# Design review: a nanobody against a Kurthia GRAM domain protein

A helical phenylalanine marks this site on the GRAM domain protein from Kurthia. Near it lie a strand with an available backbone edge and a loop carrying adjacent aspartates. All structures and outcomes here are computed, and none rests on a binding measurement.

Target sequence: MENTTSISTHLHAFLNKNERVQVQLVGNFAYVHAETKGTLFATNERICFYAHDDSAFLTFDYYEIDAVILHPDEVIFYNQGERHILSDIEQGNVEEFNQFVIDRMQIKS

Starting nanobody: QVQLQESGGGLVQAGGSLRLSCAASGRTYGIPLMGWFRKAPGKEREFVAAIRVYDGDTYYADSVKGRFAFSRDNAKNTVYLQMNSLKPEDTAVYYCVAYAREYGRGSSTLFITYWGQGTQVTVSS

The predicted pose of the binder on its target:
């Protein structure tokens, strides 16, 4: 039986019933005009970010991700022309995360 | 744009029950998830319960599972938290929250958290 990679119970409420977290990272995520600490996680359907201060939740569907830029210490991806960066990564494996996202981007409808 | 008003807090003896209510007003669409958090003196704010608006599924922190029941009355735009078998460690200010979709320019889907003012629950030993 495959349980989700550990995320807080209430975050499952944001997910679809058959959606499972596969990989996650903890770091500082830049969005809009702010940077905040949180969990960036990839599911079988999308990339999501949850701010640890409970202020916000973001989602990025795989078919809307333009590119992943490989970097050893940061996750960098483009979503509909906008660059997103997770930096100061405290937990998780960047290579594993990037590979999972790239594999999902290659699964096209 | 979302306004949340809690009620139903108070003082109760251990083993007792309280029912919290949270009435939502203002924008009522684009809110897939509502919930309760609590903050006790000297502790970090913690998740208590959530309800998925679309299908009514509920989610609970382990510390309250089996004792608390979260429900929603769509006709009244109100959610409820029934708290049974209360313990002194349940003493906290309880906040109703709504995760509302931010509509606007951007390539991502963003949900912003709206908070109520909080209602005090005190459980005496």
């Amino acid at each position: 039986m495959e349980n989700t990679t550990s995320i807080s119970t209430h975050l499952h409420a944001f997910l679809n019933k058959n959606e499972r977290v596969q990989v996650q990272l903890v770091g500082n995520f830049a969005y809009v005009h702010a940077e905040t600490k949180g969990t960036l996680f990839a599911t079988n359907e999308r990339i999501c970010f949850y701010a640890h201060d409970d202020s916000a939740f973001l989602t990025f569907d795989y078919y809307e991700i333009d590119a992943v830029i490989l970097h050893p210490d940061e996750v960098i991806f483009y979503n509909q022309g906008e660059r997103h960066i997770l930096s100061d990564i405290e937990q998780g494996n960047v290579e594993e995360f990037n590979q999972f996202v790239i594999d999902r981007m290659q699964i096209k409808s | 744009q979302v306004q949340l008003q809690e009620s139903g807090g108070g003082l109760v003896q251990a083993g007792g029950s309280l029912r919290l209510s949270c009435a939502a007003s203002g924008r009522t669409y684009g809110i897939p998830l509502m919930g309760w958090f609590r903050k006790a003196p000297g502790k970090e704010r913690e998740f208590v319960a959530a309800i998925r608006v679309y299908d009514g599924d509920t989610y609970y922190a382990d510390s309250v599972k089996g004792r608390f029941a979260f429900s929603r009355d769509n006709a009244k735009n109100t959610v409820y938290l029934q708290m049974n078998s209360l313990k002194p460690e349940d003493t906290a200010v309880y906040y109703c929250v709504a995760y509302a979709r931010e509509y606007g320019r951007g390539s991502s889907t963003l949900f912003i958290t709206y908070w109520g003012q909080g209602t005090q629950v005190t459980v005496s030993s």

Numbering is sequential along each chain, with no antibody scheme applied. The nanobody's CDR1 and CDR2 loops meet the target helix around Phe14, CDR3 pairs with the target strand at Phe57 and Thr59, and the framework covers target Asp54. Each candidate is built on and compared with the current lead, initially the starting nanobody.

1. The first candidate mutates tyrosine 99 to serine in CDR3, where the tyrosine rests against target Phe14. After this mutation, the binder is predicted to hold the target far more loosely than the current lead does. No reliable pose emerges, but serine is probably too small to cover the phenylalanine.

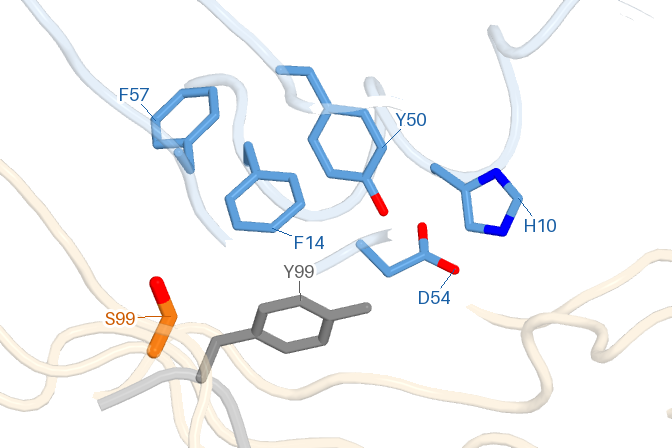
Tyrosine 99 to serine, with the old side chain in gray, the new one in orange, and target residues including Phe14 and Tyr50 in blue. Throughout, dashed lines are the polar contacts of just the one model drawn; the text counts only contacts that most of the models share.

2. In CDR1, leucine 33 to aspartate replaces a side chain lying against target Ala13 and Phe14. Predicted binding after the mutation is much weaker. The complex cannot be modelled with confidence; a likely cause is the cost of burying a charge against nonpolar side chains.

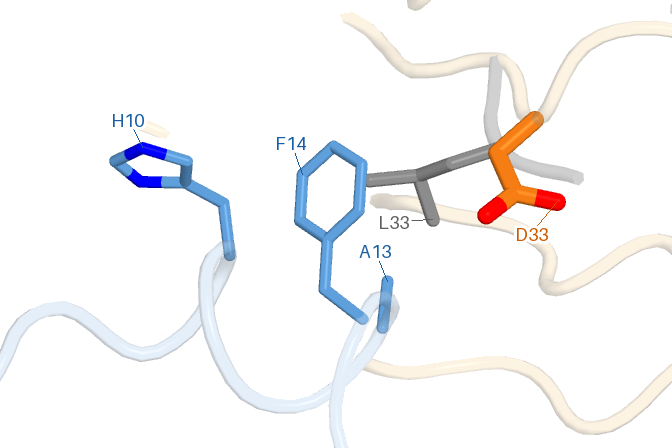
Leucine 33 to aspartate, with target His10, Ala13 and Phe14.

3. This candidate combines arginine 52 to glutamate, tyrosine 59 to aspartate, tyrosine 99 to threonine and phenylalanine 111 to isoleucine. In CDR2, Arg52 hydrogen-bonds to the target backbone at Ala13 and Leu15, and Tyr59 covers target His12 and Ala13. In CDR3, Tyr99 meets target Phe14, while Phe111 both packs and pairs backbones with target Phe57. When these mutations are introduced, the predicted complex is far weaker. There is no dependable pose to inspect. Lost aromatic packing may contribute, but no single mutation can be blamed.

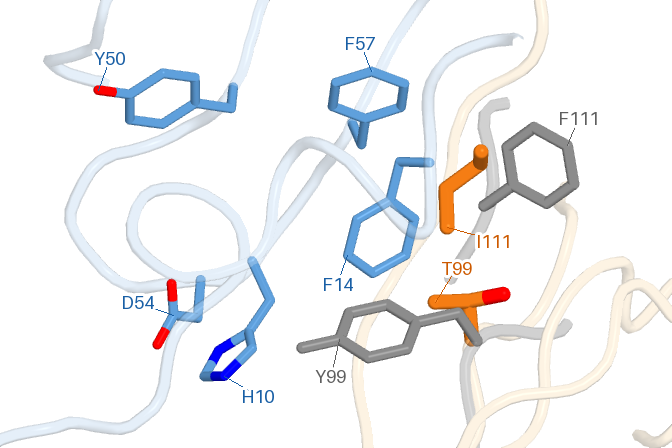
Phenylalanine 111 to isoleucine and tyrosine 99 to threonine, with target Phe14, Tyr50 and Phe57.

4. Threonine 113 to lysine alters a CDR3 residue that sits against target Ser55 and hydrogen-bonds to the target backbone there and at Asp54. In this binder, the mutation sharply reduces predicted binding. The pose is uncertain. Although the target loop is acidic, a long lysine probably cannot reproduce the close fit of threonine's hydroxyl.

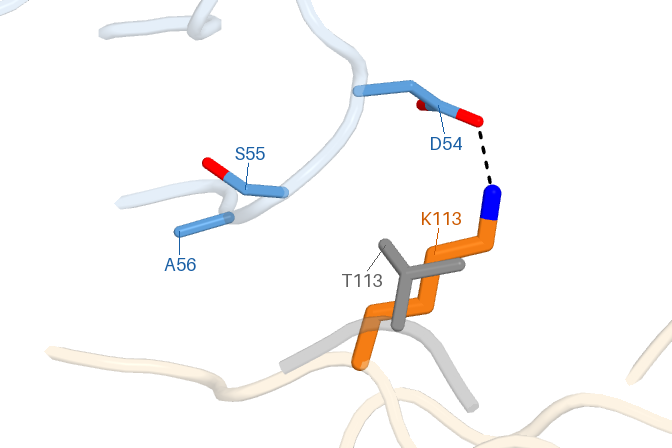
Threonine 113 to lysine, with target Asp54, Ser55 and Ala56.

5. Leucine 33 to valine shortens the CDR1 side chain facing target Ala13 and Phe14. When it is introduced, predicted binding improves greatly, and this candidate becomes the current lead. Valine keeps the same partners. Binder Arg52 now packs against target Ala13, and binder Tyr99 touches and hydrogen-bonds to target Tyr50, although binder Asp57 loses its salt bridge to target Lys17. The smaller nonpolar group may let its neighbors settle closer.

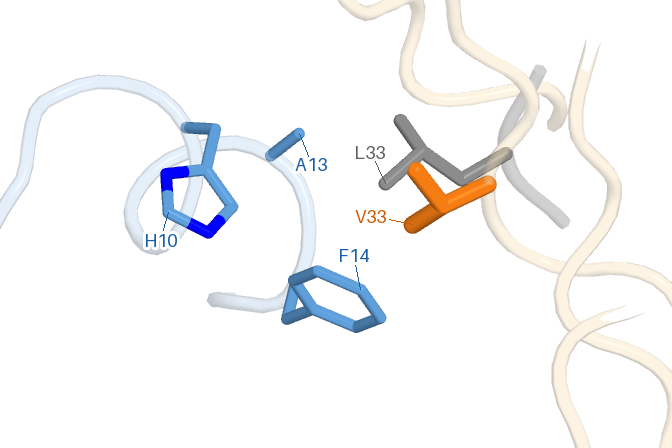
Leucine 33 to valine, with target His10, Ala13 and Phe14.

6. Serine 107 to histidine changes a CDR3 residue that hydrogen-bonds to target Asn79 and Glu82 and lies against Gln80. This variant is predicted to bind less tightly than the current lead. Histidine reaches target Phe60 and bonds to Asn79 through its own backbone. Adjacent binder residues gain backbone hydrogen bonds, but binder Tyr99 loses target Tyr50, suggesting that the larger ring displaces the loop.

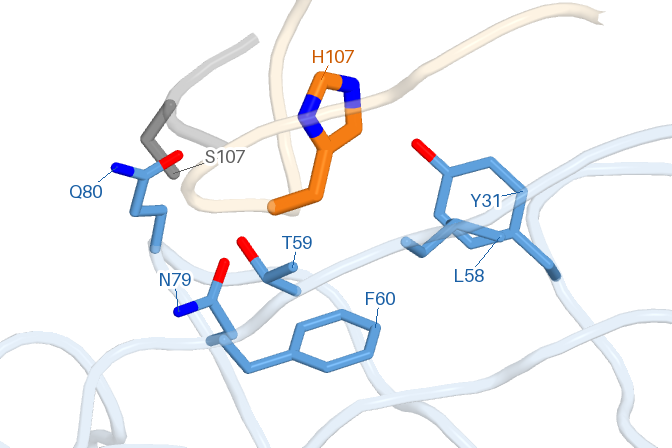
Serine 107 to histidine, with the old binder overlaid on the new pose near target Phe60, Asn79 and Gln80.

7. Serine 107 to glycine, serine 108 to glycine, phenylalanine 111 to leucine and isoleucine 112 to leucine come together in CDR3. Both serines bond to target Asn79, and Ser108 also meets target Phe60. Phe111 lies on target Phe57, and Ile112 grazes target Ser55 and Ala56. After these mutations, the binder is predicted to hold on more tightly, and all four pass into the current lead. Leu111 keeps the strand pairing and touches both Phe14 and Phe57 of the target. Gly107 gives up the serine's bonds, Gly108 keeps its backbone bond, and Leu112 stays peripheral. Better packing or a freer loop could explain the gain, which belongs to the set.

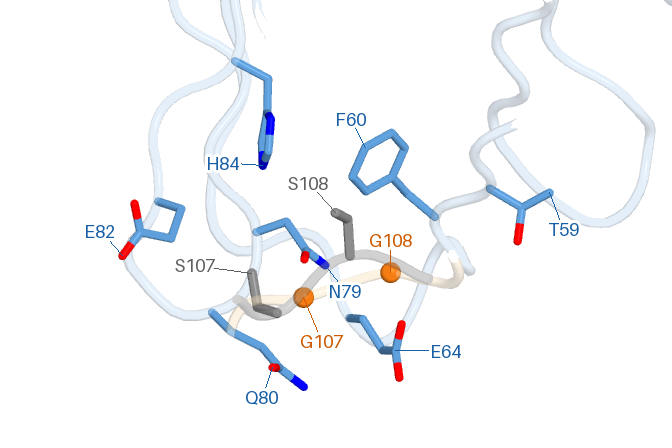
Serines 107 and 108 to glycine, with target Phe60, Asn79, Gln80 and Glu82.

8. Tyrosine 103 to proline affects a CDR3 position with no lasting target contact. Predicted binding after the mutation is about the same, so the current lead keeps tyrosine. Proline makes no stable contact either, and the loop apparently tolerates its rigidity.

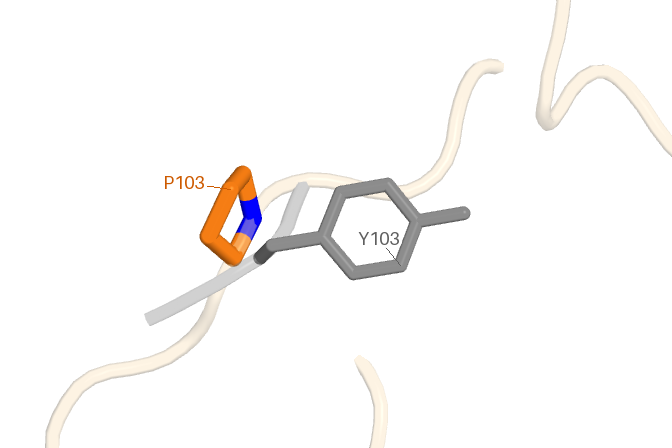
Tyrosine 103 to proline, with no target residue close enough to draw.

9. Tyrosine 99 to tryptophan enlarges the ring that covers target Phe14 and bonds to target Tyr50. When it is introduced, the predicted complex is essentially no different in strength, and the mutation is not kept. Tryptophan still covers Phe14 and bonds instead to the target backbone at Asp54. Set beside the serine result, this suggests that a large aromatic face matters more than a particular hydrogen bond.

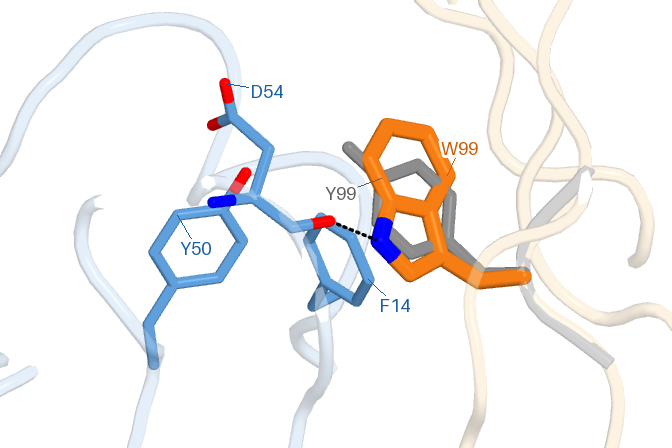
Tyrosine 99 to tryptophan, with target Phe14, Tyr50 and Asp54.

10. This candidate carries arginine 105 to leucine, glycine 106 to serine, glycine 107 to aspartate and glycine 108 to isoleucine. In this CDR3 stretch, Arg105 forms a salt bridge with target Glu82, Gly106 and Gly107 brush target Gln80, and the Gly108 backbone bonds to target Asn79. Together, the mutations reduce predicted binding. The salt bridge disappears, Ile108 lies on target Leu58 and Phe60, and Asp107 sits near target Glu82. Repulsion between these acids is plausible but is not tested alone.

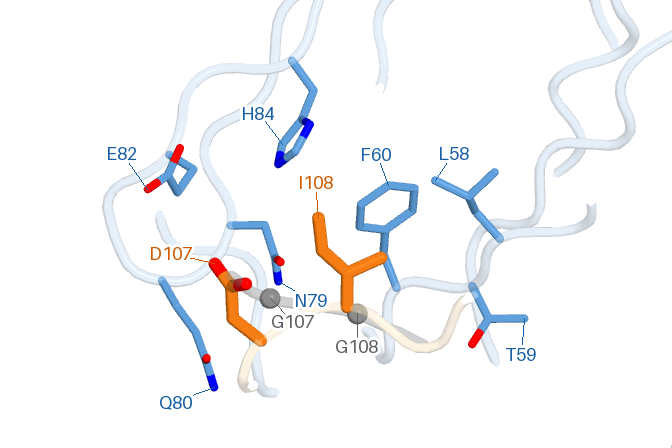
Glycine 108 to isoleucine and glycine 107 to aspartate, with target Leu58, Phe60, Gln80 and Glu82.

11. Valine 33 to histidine returns to the CDR1 contact with target Ala13 and Phe14. When it is introduced into the current lead, predicted binding declines. Histidine still meets Phe14 and bonds to the Ala13 backbone, but binder Tyr99 loses its bond to target Tyr50. A bulkier, more polar group seems to fit this patch less well.

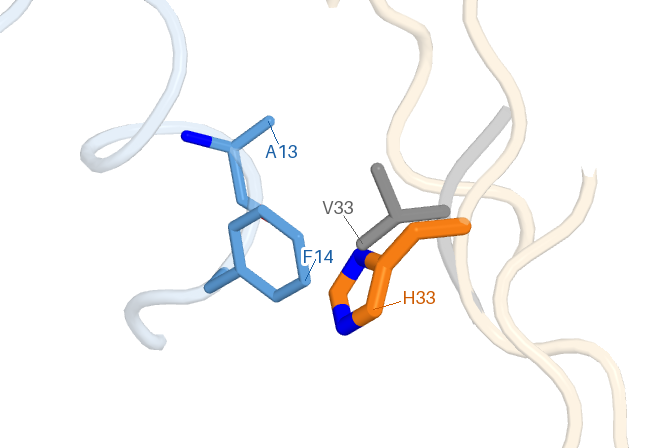
Valine 33 to histidine, with target Ala13 and Phe14.

12. Glycine 106 to asparagine adds a side chain where CDR3 only skims target Gln80. The variant is expected to bind about as tightly as the current lead and is not adopted. Asparagine makes only glancing contact with target Asn79, Gln80 and Glu82, probably too little to matter.

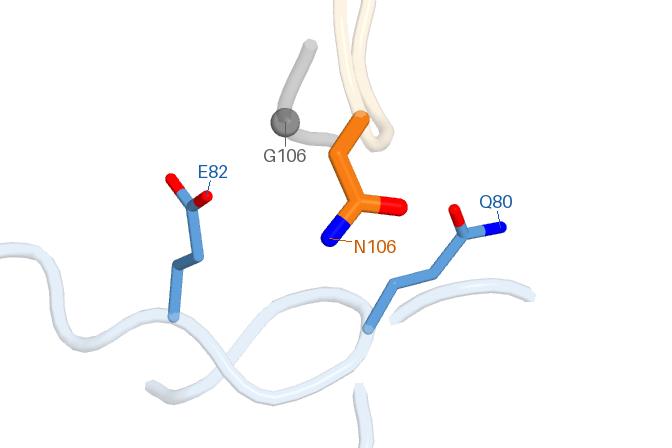
Glycine 106 to asparagine, with target Gln80 and Glu82.

13. Glycine 107 to serine restores the original residue where glycine lightly touches target Phe60, Asn79 and Gln80. After this mutation, the binder is predicted to hold on about as tightly as the current lead, which retains glycine. Serine hydrogen-bonds to target Asn79, Glu82 and His84, perhaps merely replacing bonds to water. The gain in candidate 7 therefore probably arises among its other mutations.

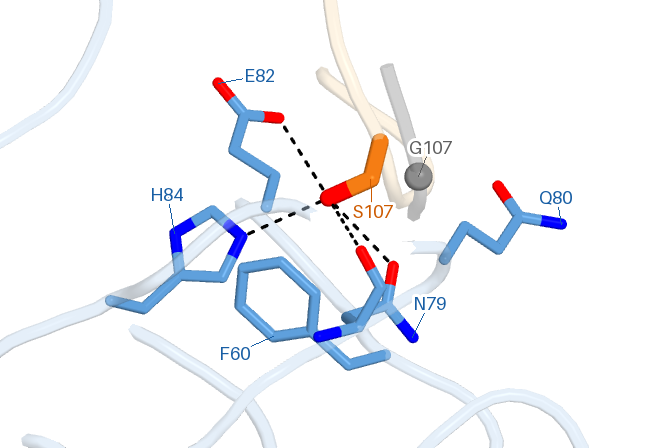
Glycine 107 to serine, with target Asn79, Glu82 and His84.

14. Glycine 104 to tyrosine places a ring at a CDR3 position that has no persistent target contact. Predicted binding after the mutation is stronger, making this the current lead. Tyrosine nestles among target Tyr31, Val32, Leu58 and Phe60 and hydrogen-bonds to target His84 and the Val32 backbone. The bond to target Asn79 passes from binder Gly108 to Gly106, and binder Tyr54 loses its bond to target Lys17. Covering a nonpolar patch while satisfying nearby polar groups likely explains the gain.

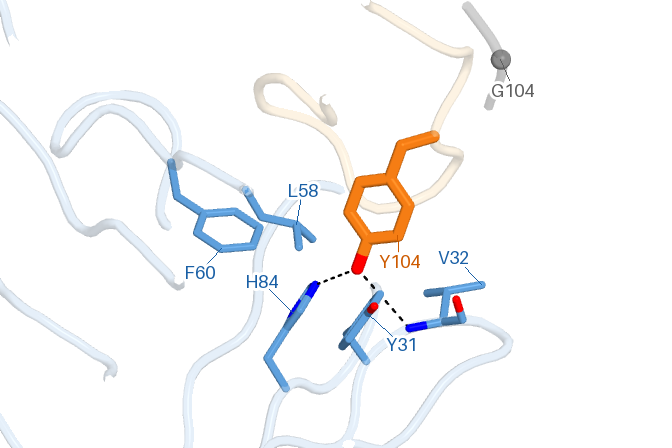
Glycine 104 to tyrosine, with the old binder overlaid on the new pose near target Tyr31, Val32, Leu58, Phe60 and His84.

15. Here valine 33 to leucine joins aspartate 55 to asparagine, arginine 105 to tyrosine and glycine 108 to proline. Val33 meets target Ala13 and Phe14, while Asp55 in CDR2 and Arg105 form salt bridges with target Lys17 and Glu82, respectively. Gly108 grazes target Thr59, Glu64 and Asn79. When these mutations are introduced, the modelled complex is far weaker. Those salt bridges vanish, Leu33 keeps valine's partners, and Pro108 meets target Phe60. Binder Tyr99 loses its bond to target Tyr50, consistent with undoing candidate 5, though any of the mutations may contribute.

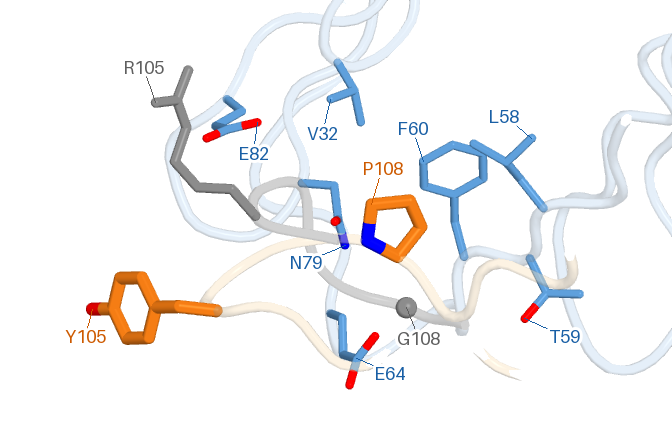
Glycine 108 to proline and arginine 105 to tyrosine, with target Val32, Phe60, Asn79 and Glu82.

16. Glycine 106 to leucine changes a residue whose backbone now bonds to target Asn79. In this binder, the mutation reduces predicted binding. Leucine lies against target Glu82, and its backbone bonds to target His84. Meanwhile binder Tyr104 loses its packing with target Tyr31 and its bonds to Val32 and His84. Leucine probably unseats the tyrosine, which is absent from the candidate that tolerates asparagine here.

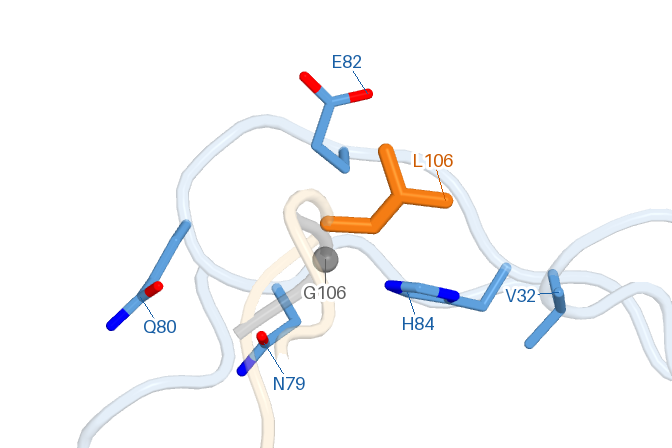
Glycine 106 to leucine, with target Val32, Asn79, Glu82 and His84.

17. Arginine 105 to leucine, this time alone, replaces the salt-bridge partner of target Glu82. When it is introduced, predicted binding holds steady, and the current lead is unchanged. Leucine rests on target Val32, and binder Tyr54 regains its bond to the target backbone at Lys17. These contacts may offset the lost bridge, or the bridge may contribute little.

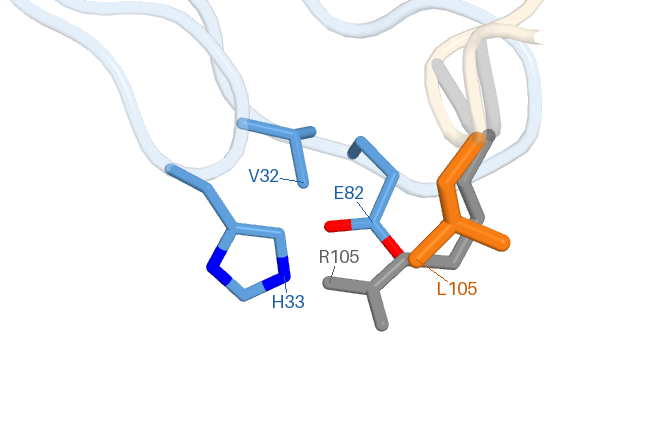
Arginine 105 to leucine, with target Val32, His33 and Glu82.

The best design overall is candidate 14, which has a confidently modelled interface and is predicted to bind far better than the start. It carries leucine 33 to valine, glycine 104 to tyrosine, serines 107 and 108 to glycine, phenylalanine 111 to leucine and isoleucine 112 to leucine.

Final sequence: QVQLQESGGGLVQAGGSLRLSCAASGRTYGIPVMGWFRKAPGKEREFVAAIRVYDGDTYYADSVKGRFAFSRDNAKNTVYLQMNSLKPEDTAVYYCVAYAREYYRGGGTLLLTYWGQGTQVTVSS

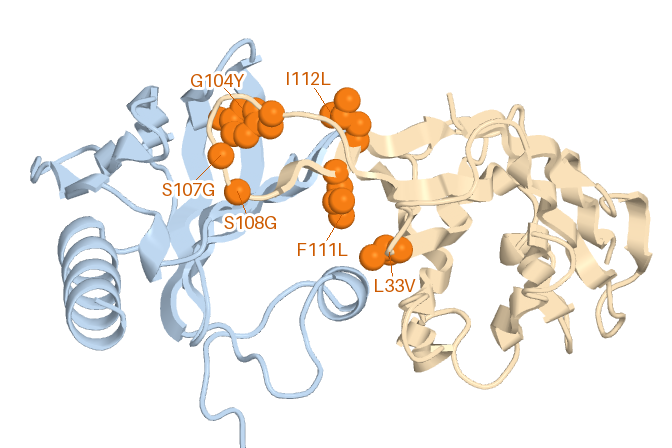
The whole final complex, with the target in pale blue, the binder in pale orange and side chains that differ from the start as orange spheres.

The predictions favor surrounding target Phe14 with a compact nonpolar residue at binder position 33 and a large aromatic at 99. Binder Leu111 joins this cluster, though its benefit is not isolated. They also favor tyrosine at binder position 104 over target Tyr31, Val32, Leu58 and Phe60, and threonine at 113 against the target's acidic loop. Backbone pairing through binder positions 109 and 111 and the framework contacts with target Asp54 appear in both the starting and final models, but are not tested separately.

Binder positions 103 and 105 tolerate the single mutations tried, and 107 accepts glycine or serine. The predictions argue against aspartate or histidine at 33, a small residue at 99 and lysine at 113. They also disfavor bulky side chains at 106 and 107, where new local contacts come with losses elsewhere in CDR3.